# How a Nanobody Meets a Helix and Its Neighboring Loop: A Case Study

## The starting design and how it sits

The target is an XRE family transcriptional regulator from Eubacteriales, a family known for helix-turn-helix DNA-binding domains.

Target sequence: MNSIFEQIKNIRKPNAKLTKENQENEKDDLKDVLSGVTEEIQRVLKENNFTQEDLCRITNMSQSNISKIQNGKVVPRIETLQKIANATHTKLIISFESIEGEV

The binder is a nanobody, a single antibody domain that reaches its target mainly through three loops, CDR1 to CDR3.

Starting design: QVKLQESGGGLVQPGGSLRLSCASSVPIKDIVTMGWYRQAPGKQRELVAGINFKGVTKYADSVKGRFTISRDDAKNTVFLQMNSLTTEDTAVYYCNASEPRGDIILDYWGQGTQVTVSS

The two are predicted to dock like this:
């Protein structure tokens, strides 16, 4: 019978496929993260019936800056995300997931 | 600066009802979110119900259909109507108001009111 350590080893896949375009992949990864953040902001605003003007008040930011955040042109500060989470009764969770850590 | 005063707690039998009130020292229409939290002995404080300045409400799954949060802007008061109470609802209930101010987030808490559900 395998020990718990042997079972953990067998779950992890050793293979990672790396592409040749590391810089292009890094830009795509950031774009994907920002798109996810933008979608979450839009979701919680809709759930709370908040307008763009409400978001400006909640974040203490100009309409111009908020528009750039909503269009994915500017990376929001974590402080900004926390203000949104507080105003929407949600919890901000940020985690890093292993890209190789499963069977 | 914001002062919150809770009232309406007490002892009630299972299946009974209570109405909690939270009076604010400032107009509540200017407060982004208000809500009720509770803390039972040995447990973490948890959100029970929330209401924002747009009137949108949220409820913990354990109280949906039994509890109703509401606001009266003229009285600067938020209410929690608690129906069909069970012993699991026994806790200290806290009123909360939360708003951004400049670059910080201000949380205001009442002193809490005890709700005890016991036969």
């Amino acid at each position: 019978m395998n020990s718990i350590f042997e079972q953990i080893k067998n779950i992890r896949k050793p293979n990672a496929k790396l592409t040749k375009e590391n810089q292009e992949n890094e830009k795509d990864d950031l774009k994907d993260v920002l798109s996810g953040v933008t979608e979450e902001i839009q979701r919680v605003l809709k759930e709370n019936n908040f307008t763009q003007e409400d978001l400006c008040r909640i974040t203490n930011m100009s309409q111009s800056n908020i528009s750039k955040i909503q269009n994915g042109k500017v990376v929001p500060r974590i402080e900004t995300l926390q203000k949104i989470a507080n105003a929407t009764h949600t919890k901000l969770i940020i985690s890093f997931e292993s890209i190789e850590g499963e069977v | 600066q914001v002062k919150l005063q809770e009232s309406g707690g007490g002892l009630v039998q299972p299946g009974g009802s209570l109405r909690l009130s939270c009076a604010s020292s400032v107009p509540i229409k200017d407060i982004v979110t208000m809500g009720w939290y509770r803390q039972a002995p040995g447990k973490q404080r948890e959100l029970v119900a929330g209401i924002n300045f747009k009137g949108v409400t949220k409820y913990a799954d354990s109280v949906k259909g039994r509890f109703t949060i509401s606001r009266d802007d003229a009285k600067n008061t938020v209410f929690l109507q608690m129906n069909s109470l069970t012993t699991e609802d026994t806790a200290v209930y806290y009123c909360n108001a939360s708003e951004p101010r400049g670059d910080i987030i201000l949380d205001y808490w009442g002193q809490g009111t005890q709700v005890t559900v016991s036969s």

Residues are numbered sequentially along each chain. Every structure and every binding outcome described here is computed; none has been measured in a laboratory.

In the model, CDR2 lies over target residues Asn48 to Asp54. Binder Asn52 hydrogen-bonds to Asn48, Phe53 rests on Phe50, Asp54 and Arg57, and Lys54 forms a salt bridge with Asp54. CDR1 covers target Ile58, Ala87 and His89. CDR3 runs along Gln82, Lys83 and Asn86, with binder Asp103 close to the like-charged Glu79.

## CDR2 over the Asn48–Asp54 stretch

It is N52E that is evaluated, and the mutant is predicted to be a looser binder than the working design, which stays unchanged. Asn52, in CDR2, hydrogen-bonds to both the side chain and backbone of target Asn48 and touches Phe50. The model places Glu52 without confidence, so its contacts are unknown. A negative charge may simply suit this spot less well than a neutral amide.

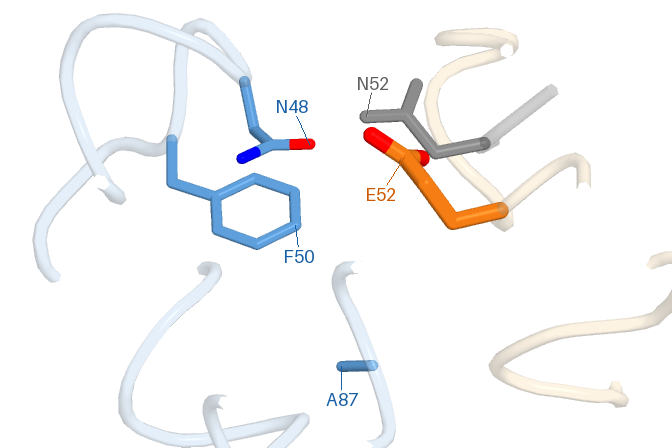
N52E in close-up, with the old side chain gray, the new one orange, and target residues Asn48, Phe50 and Ala87 blue. Dashes in these pictures mark polar contacts in a single prediction; only those that persist from model to model count as bonds in the text.

The next mutant carries K54N in CDR2 and D103E in CDR3, and it is predicted to underperform the working design, which is kept. Lys54 pairs with target Asp54 and lies against Asn49 and Phe50; neutral asparagine cannot replace that salt bridge. D103E retains the negative charge near target Glu79. Neither new side chain is reliably placed, and the two effects cannot be separated.

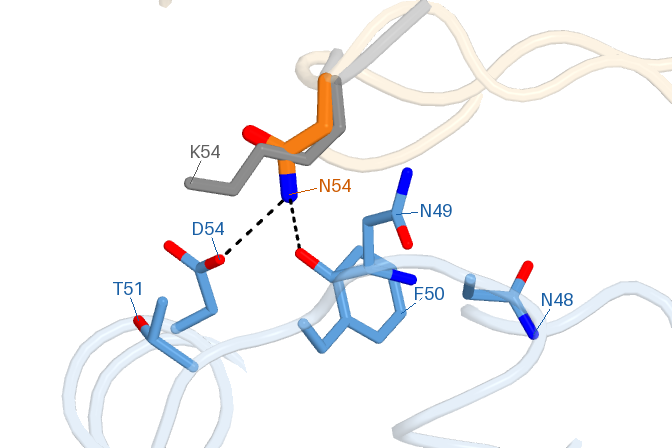
K54N, shown with target residues Asn48, Asn49, Phe50, Thr51 and Asp54.

## The far end of CDR3

The I104V mutant is set against the working design, and its predicted binding is indistinguishable; the edit is not carried forward. Ile104 makes only marginal contact with target Glu79, and Val104 does little more beside Lys83. Lys58 loses a hydrogen bond to the backbone of Thr88, without visible cost. A small trim to a side chain this peripheral plausibly matters little.

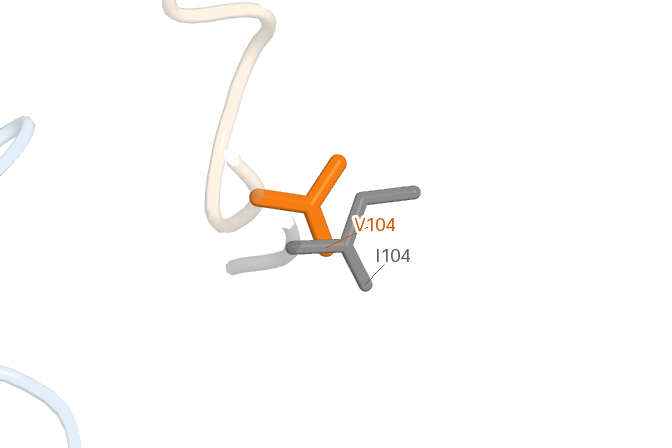
I104V, where no target residue is close enough to be drawn.

It is the pair G50N and I105Y that is evaluated next, and the mutant is predicted to be a tighter binder, becoming the new working design. Position 50, in CDR2, stays at the margin of His89. In CDR3, Ile105 rests on Gln82, Lys83 and Asn86, whereas Tyr105 contacts Asn86 and His89 and hydrogen-bonds to His89 and to the backbone of Asn86. The whole binder shifts: Phe53 gains Ile58 and Pro100 gains Asn86 and Ala87, while Asp30, Val32 and Leu47 each lose a contact. Tyrosine's mix of ring and hydroxyl may help, but the pair is not tested apart.

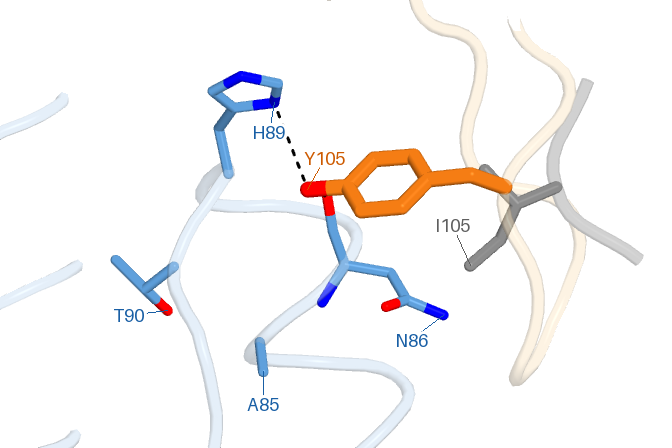
I105Y, with the old binder laid onto the new pose, near target residues Ala85, Asn86, His89 and Thr90.

## CDR1 against Ala87 and His89

Next comes a mutant carrying T33Y, which is predicted to outperform the working design and replaces it. Thr33, in CDR1, merely touches target His89. Tyr33 covers both Ala87 and His89 and hydrogen-bonds to the backbone of each, although Tyr105 gives up its bond to the His89 side chain. The larger aromatic, still able to hydrogen-bond, probably gains more than is lost.

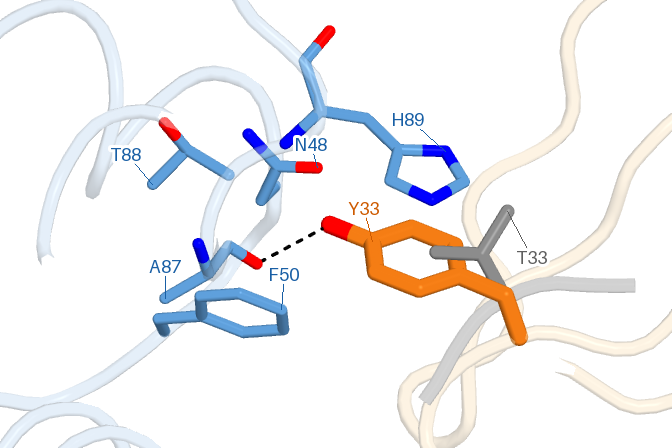
T33Y, shown with target residues Asn48, Phe50, Ala87, Thr88 and His89.

## Position 103 and the CDR2 aromatic

The D103P mutant is set against the working design, and its binding is predicted to be equivalent, so Asp103 stays. This CDR3 residue places a negative charge near target Glu79 while its backbone hydrogen-bonds to Asn86. Pro103 keeps the backbone bond and removes the charge, but adds no new contact. Relieving the repulsion does not seem to be enough here.

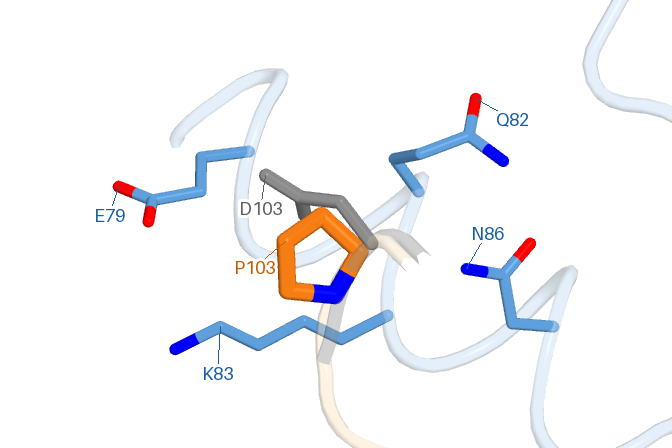
D103P, shown with target residues Glu79, Gln82, Lys83 and Asn86.

It is F53L in CDR2 together with Y105G in CDR3 that is evaluated, and the mutant is predicted to be a far looser binder; the working design stands. Phe53 spans Phe50, Asp54, Arg57 and Ile58, while Tyr105 holds Asn86 and His89. Neither replacement is confidently placed. Both edits remove an aromatic ring, which probably costs contact area, but how the loss divides between them is unknown.

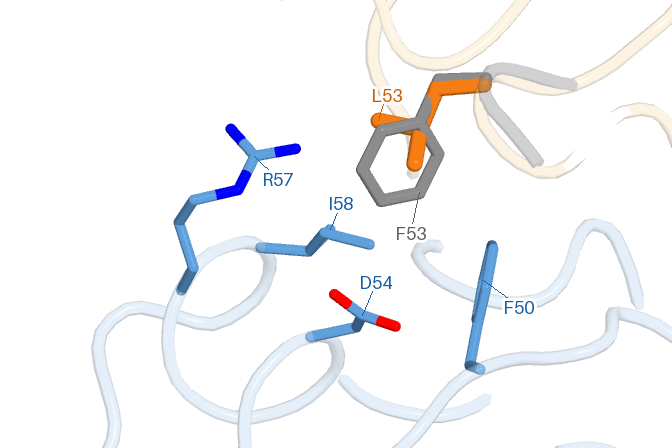
F53L, laid onto the earlier design's pose, near target residues Phe50, Asp54, Arg57 and Ile58.

The following mutant carries D103V, which is predicted to outperform the working design and is carried forward. The backbone bond to target Asn86 persists, the negative charge beside Glu79 disappears, and Val103 now rests against Gln82. Since D103P also removes the charge without a gain, the added side-chain contact is the likelier source of the improvement.

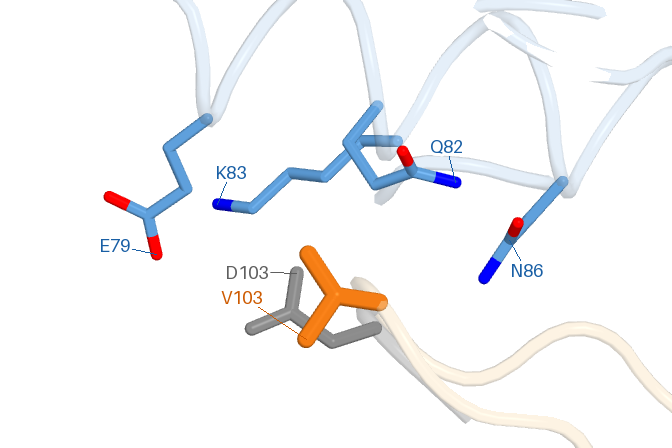
D103V, shown with target residues Glu79, Gln82, Lys83 and Asn86.

## The edges of the three loops

The mutant combining V56T in CDR2 with G102F in CDR3 is set against the working design, and its predicted binding is far inferior; neither edit is kept. Val56 lies against target Asn48, and the backbone of Gly102 hydrogen-bonds to Asn86. The model gives no dependable position for either new residue. A bulky ring where glycine had no side chain may disturb CDR3, though V56T cannot be excluded as a cause.

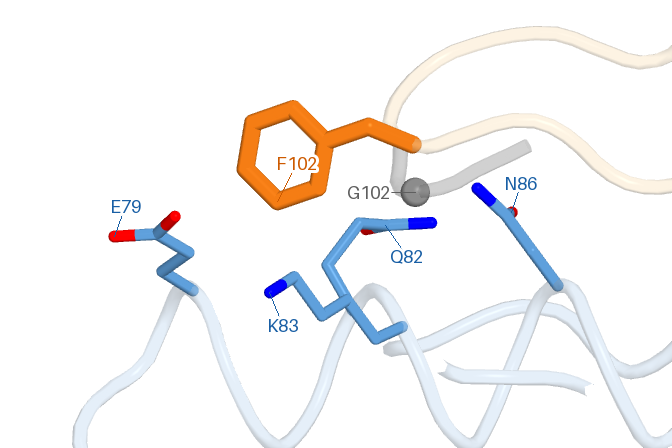
G102F, shown with target residues Glu79, Gln82, Lys83 and Asn86.

It is V32F in CDR1 with V103D in CDR3 that is evaluated, and the mutant is predicted to be a much looser binder, leaving the working design in place. Phe32 keeps Val32's contact with target Ile58 and adds Arg57. Asp103 gains a salt bridge with Lys83 but again sits near Glu79, and its backbone bond to Asn86 is gone. Tyr33 and Tyr105 each lose a backbone bond as well, though Tyr105 regains one to His89. The restored like charge may contribute; the share due to V32F is unresolved.

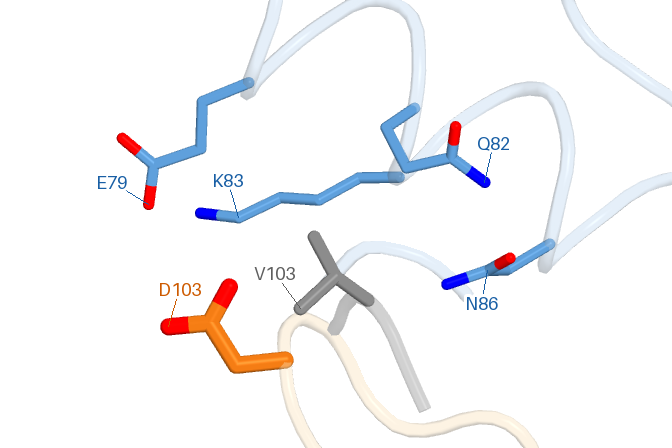
V103D, shown with target residues Glu79, Gln82, Lys83 and Asn86.

Another mutant carries V56F, which is predicted to underperform the working design, so Val56 remains. Valine touches only target Asn48; phenylalanine touches Asn48 and Glu47. More contact accompanies weaker predicted binding, perhaps because a large apolar ring gains little beside a charged and a polar residue.

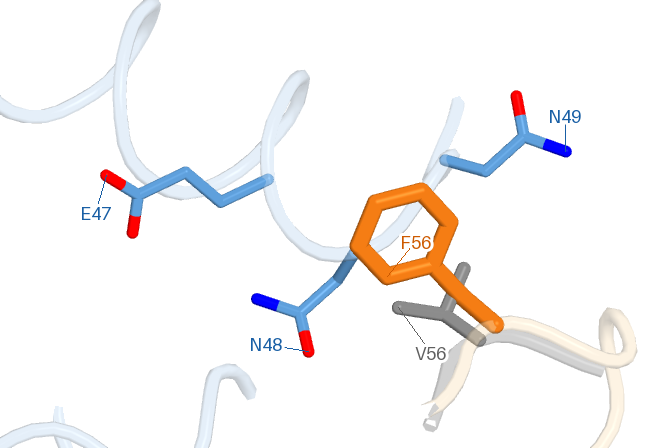
V56F, shown with target residues Glu47, Asn48 and Asn49.

## Positions 105 and 33 around His89

The Y105Q mutant is set against the working design, and its predicted binding is indistinguishable; Tyr105 is retained. Gln105 gives up the hydrogen bond to the backbone of target Asn86 and only grazes Asn86 and His89, while Tyr33 picks up contact with Thr88. The listed losses look larger than the outcome, and the contacts do not explain why.

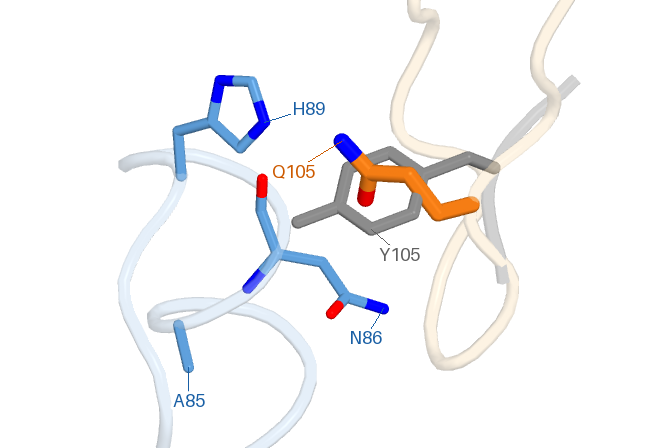
Y105Q, shown with target residues Ala85, Asn86 and His89.

It is Y33H that is evaluated, and the mutant is predicted to be a looser binder than the working design, which is unchanged. His33 keeps the bond to the backbone of target Ala87 and the contact with His89, but loses the bond to the backbone of His89 and the packing against Ala87. Asn52 also loses Phe50. The smaller ring probably covers less of this surface.

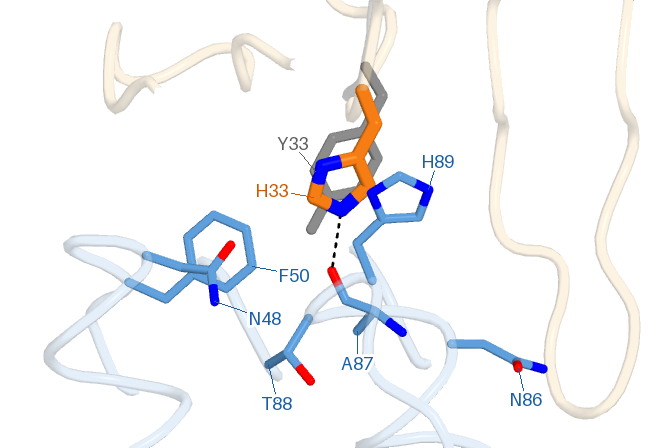
Y33H, shown with target residues Asn48, Phe50, Asn86, Ala87, Thr88 and His89.

## Position 100 and its surroundings

The next mutant carries P100R, which is predicted to fall far short of the working design and is dropped. Pro100, in CDR3, nestles against target Ile58, Asn86 and Ala87. Arg100 has no trustworthy placement. A long, charged side chain is likely a poor match for a largely apolar site.

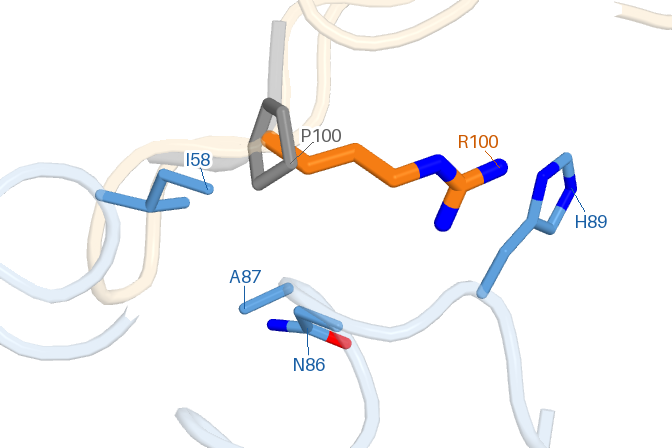
P100R, shown with target residues Ile58, Asn86, Ala87 and His89.

The mutant with Y33R and K58R is set against the working design, and its predicted binding is inferior; both edits are left out. Arg33 hydrogen-bonds to target Asn48 and touches His89, but loses Ala87 and both backbone bonds. In CDR2, position 58 moves from the margin of Thr88 and His89 to that of Glu47. Asn52 loses Phe50 and Tyr105 loses its packing on His89. Losing the aromatic at 33 may matter most, but the pair is not separated.

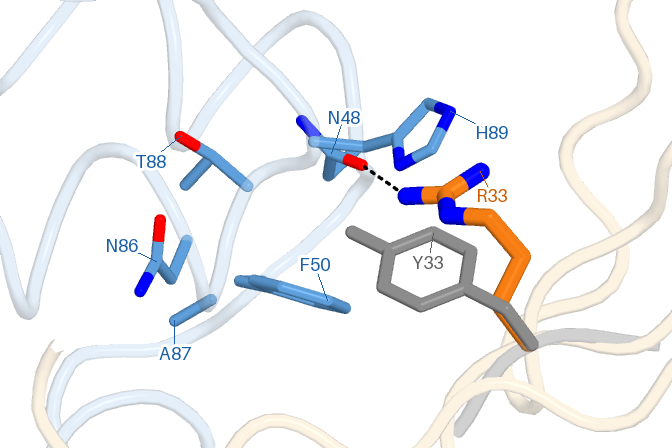
Y33R, shown with target residues Asn48, Phe50, Asn86, Ala87, Thr88 and His89.

It is P100L that is evaluated, and the mutant is predicted to be a far looser binder; Pro100 stays. Leu100 still meets target Ile58 and Ala87 but not Asn86. Tyr33 loses its packing on Ala87 and its bond to the His89 backbone, Gly102 loses its backbone bond to Asn86, and Val103 gains only Lys83. Being apolar is evidently not sufficient; proline's rigidity may help hold the loop.

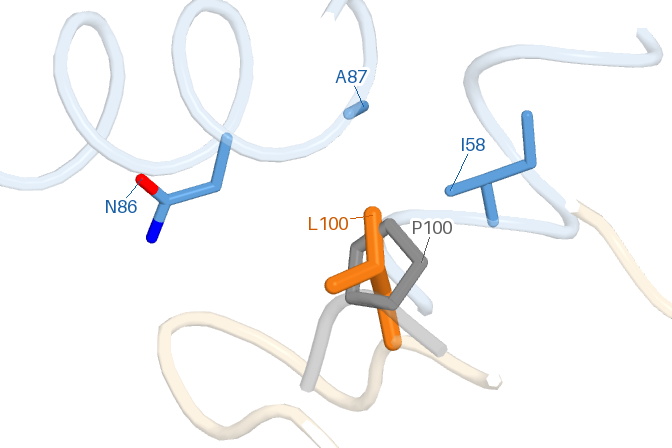
P100L, shown with target residues Ile58, Asn86 and Ala87.

The following mutant carries Y33K and P100N, and it is predicted to underperform the working design by a wide margin, so neither edit is adopted. Tyr33's contacts with target Ala87 and His89, and Pro100's with Ile58, Asn86 and Ala87, have no confidently modelled replacement. Both new side chains are more polar than the originals, a plausible handicap, but their separate costs are unknown.

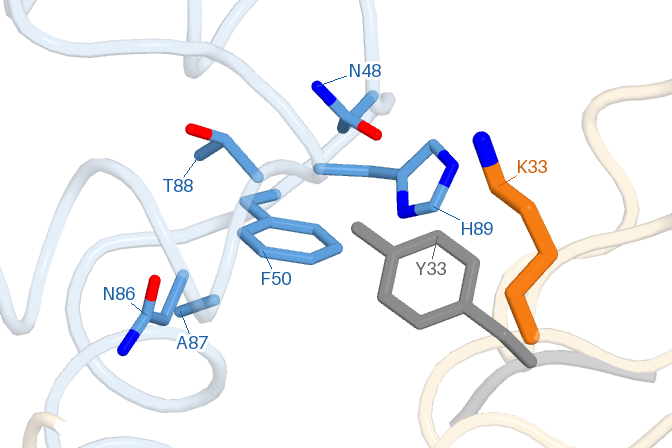
Y33K, shown with target residues Asn48, Phe50, Asn86, Ala87, Thr88 and His89.

The I104L mutant is set against the working design, and its predicted binding is equivalent; Ile104 remains. Both side chains only skim target Asn86, so exchanging one apolar residue for another of similar size plausibly changes little.

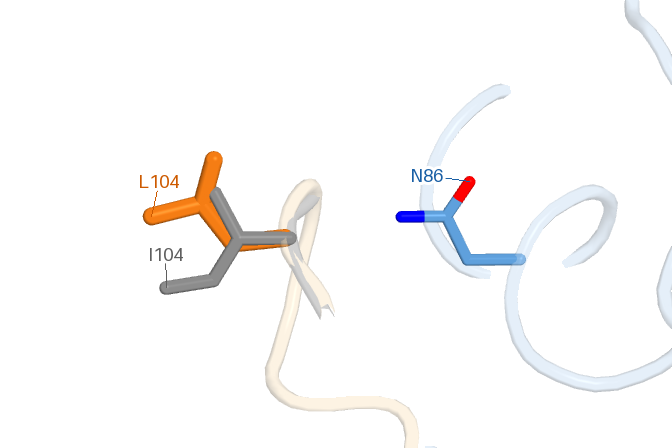
I104L, shown with target residue Asn86.

## The resulting complex

The best design is the working design that carries G50N, I105Y, T33Y and D103V. It is predicted to bind far better than the starting design, through an interface modelled with moderate confidence.

Final design: QVKLQESGGGLVQPGGSLRLSCASSVPIKDIVYMGWYRQAPGKQRELVANINFKGVTKYADSVKGRFTISRDDAKNTVFLQMNSLTTEDTAVYYCNASEPRGVIYLDYWGQGTQVTVSS

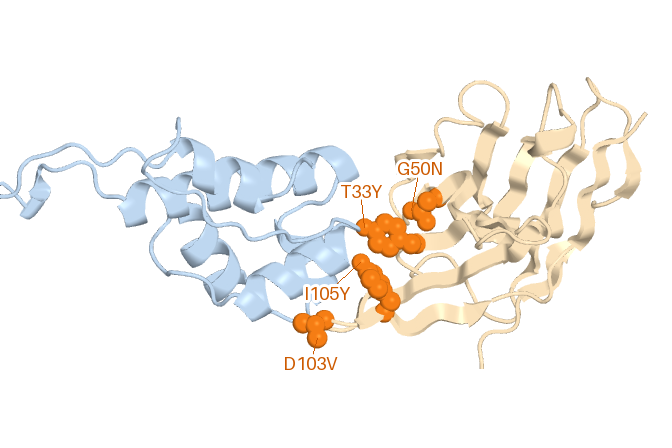
The whole final complex, with the target pale blue, the binder pale orange, and the side chains that differ from the start shown as orange spheres.

## What this target wants from a binder

The predictions favor an aromatic, hydrogen-bonding tyrosine at binder position 33, over target Ala87 and His89; histidine there does worse, as do arginine and lysine in paired edits. They favor proline at 100, against Ile58, Asn86 and Ala87, since arginine and leucine each cost a great deal. At 103, a small apolar side chain touching Gln82 is preferred to a negative charge near Glu79.

In CDR2, neutral Asn52 is favored over glutamate, and Val56 over phenylalanine. Lys54 opposite target Asp54 and Phe53 over Phe50 to Ile58 look valuable, but they are tested only alongside other edits. Position 105 is less clear: tyrosine arrives with a gain, yet glutamine matches it, and glycine fails only in a pair. Position 104 tolerates similar apolar residues.

The predictions therefore advise against adding negative charge at 52 or 103, placing bulk or charge at 100, and judging an edit by its number of contacts alone.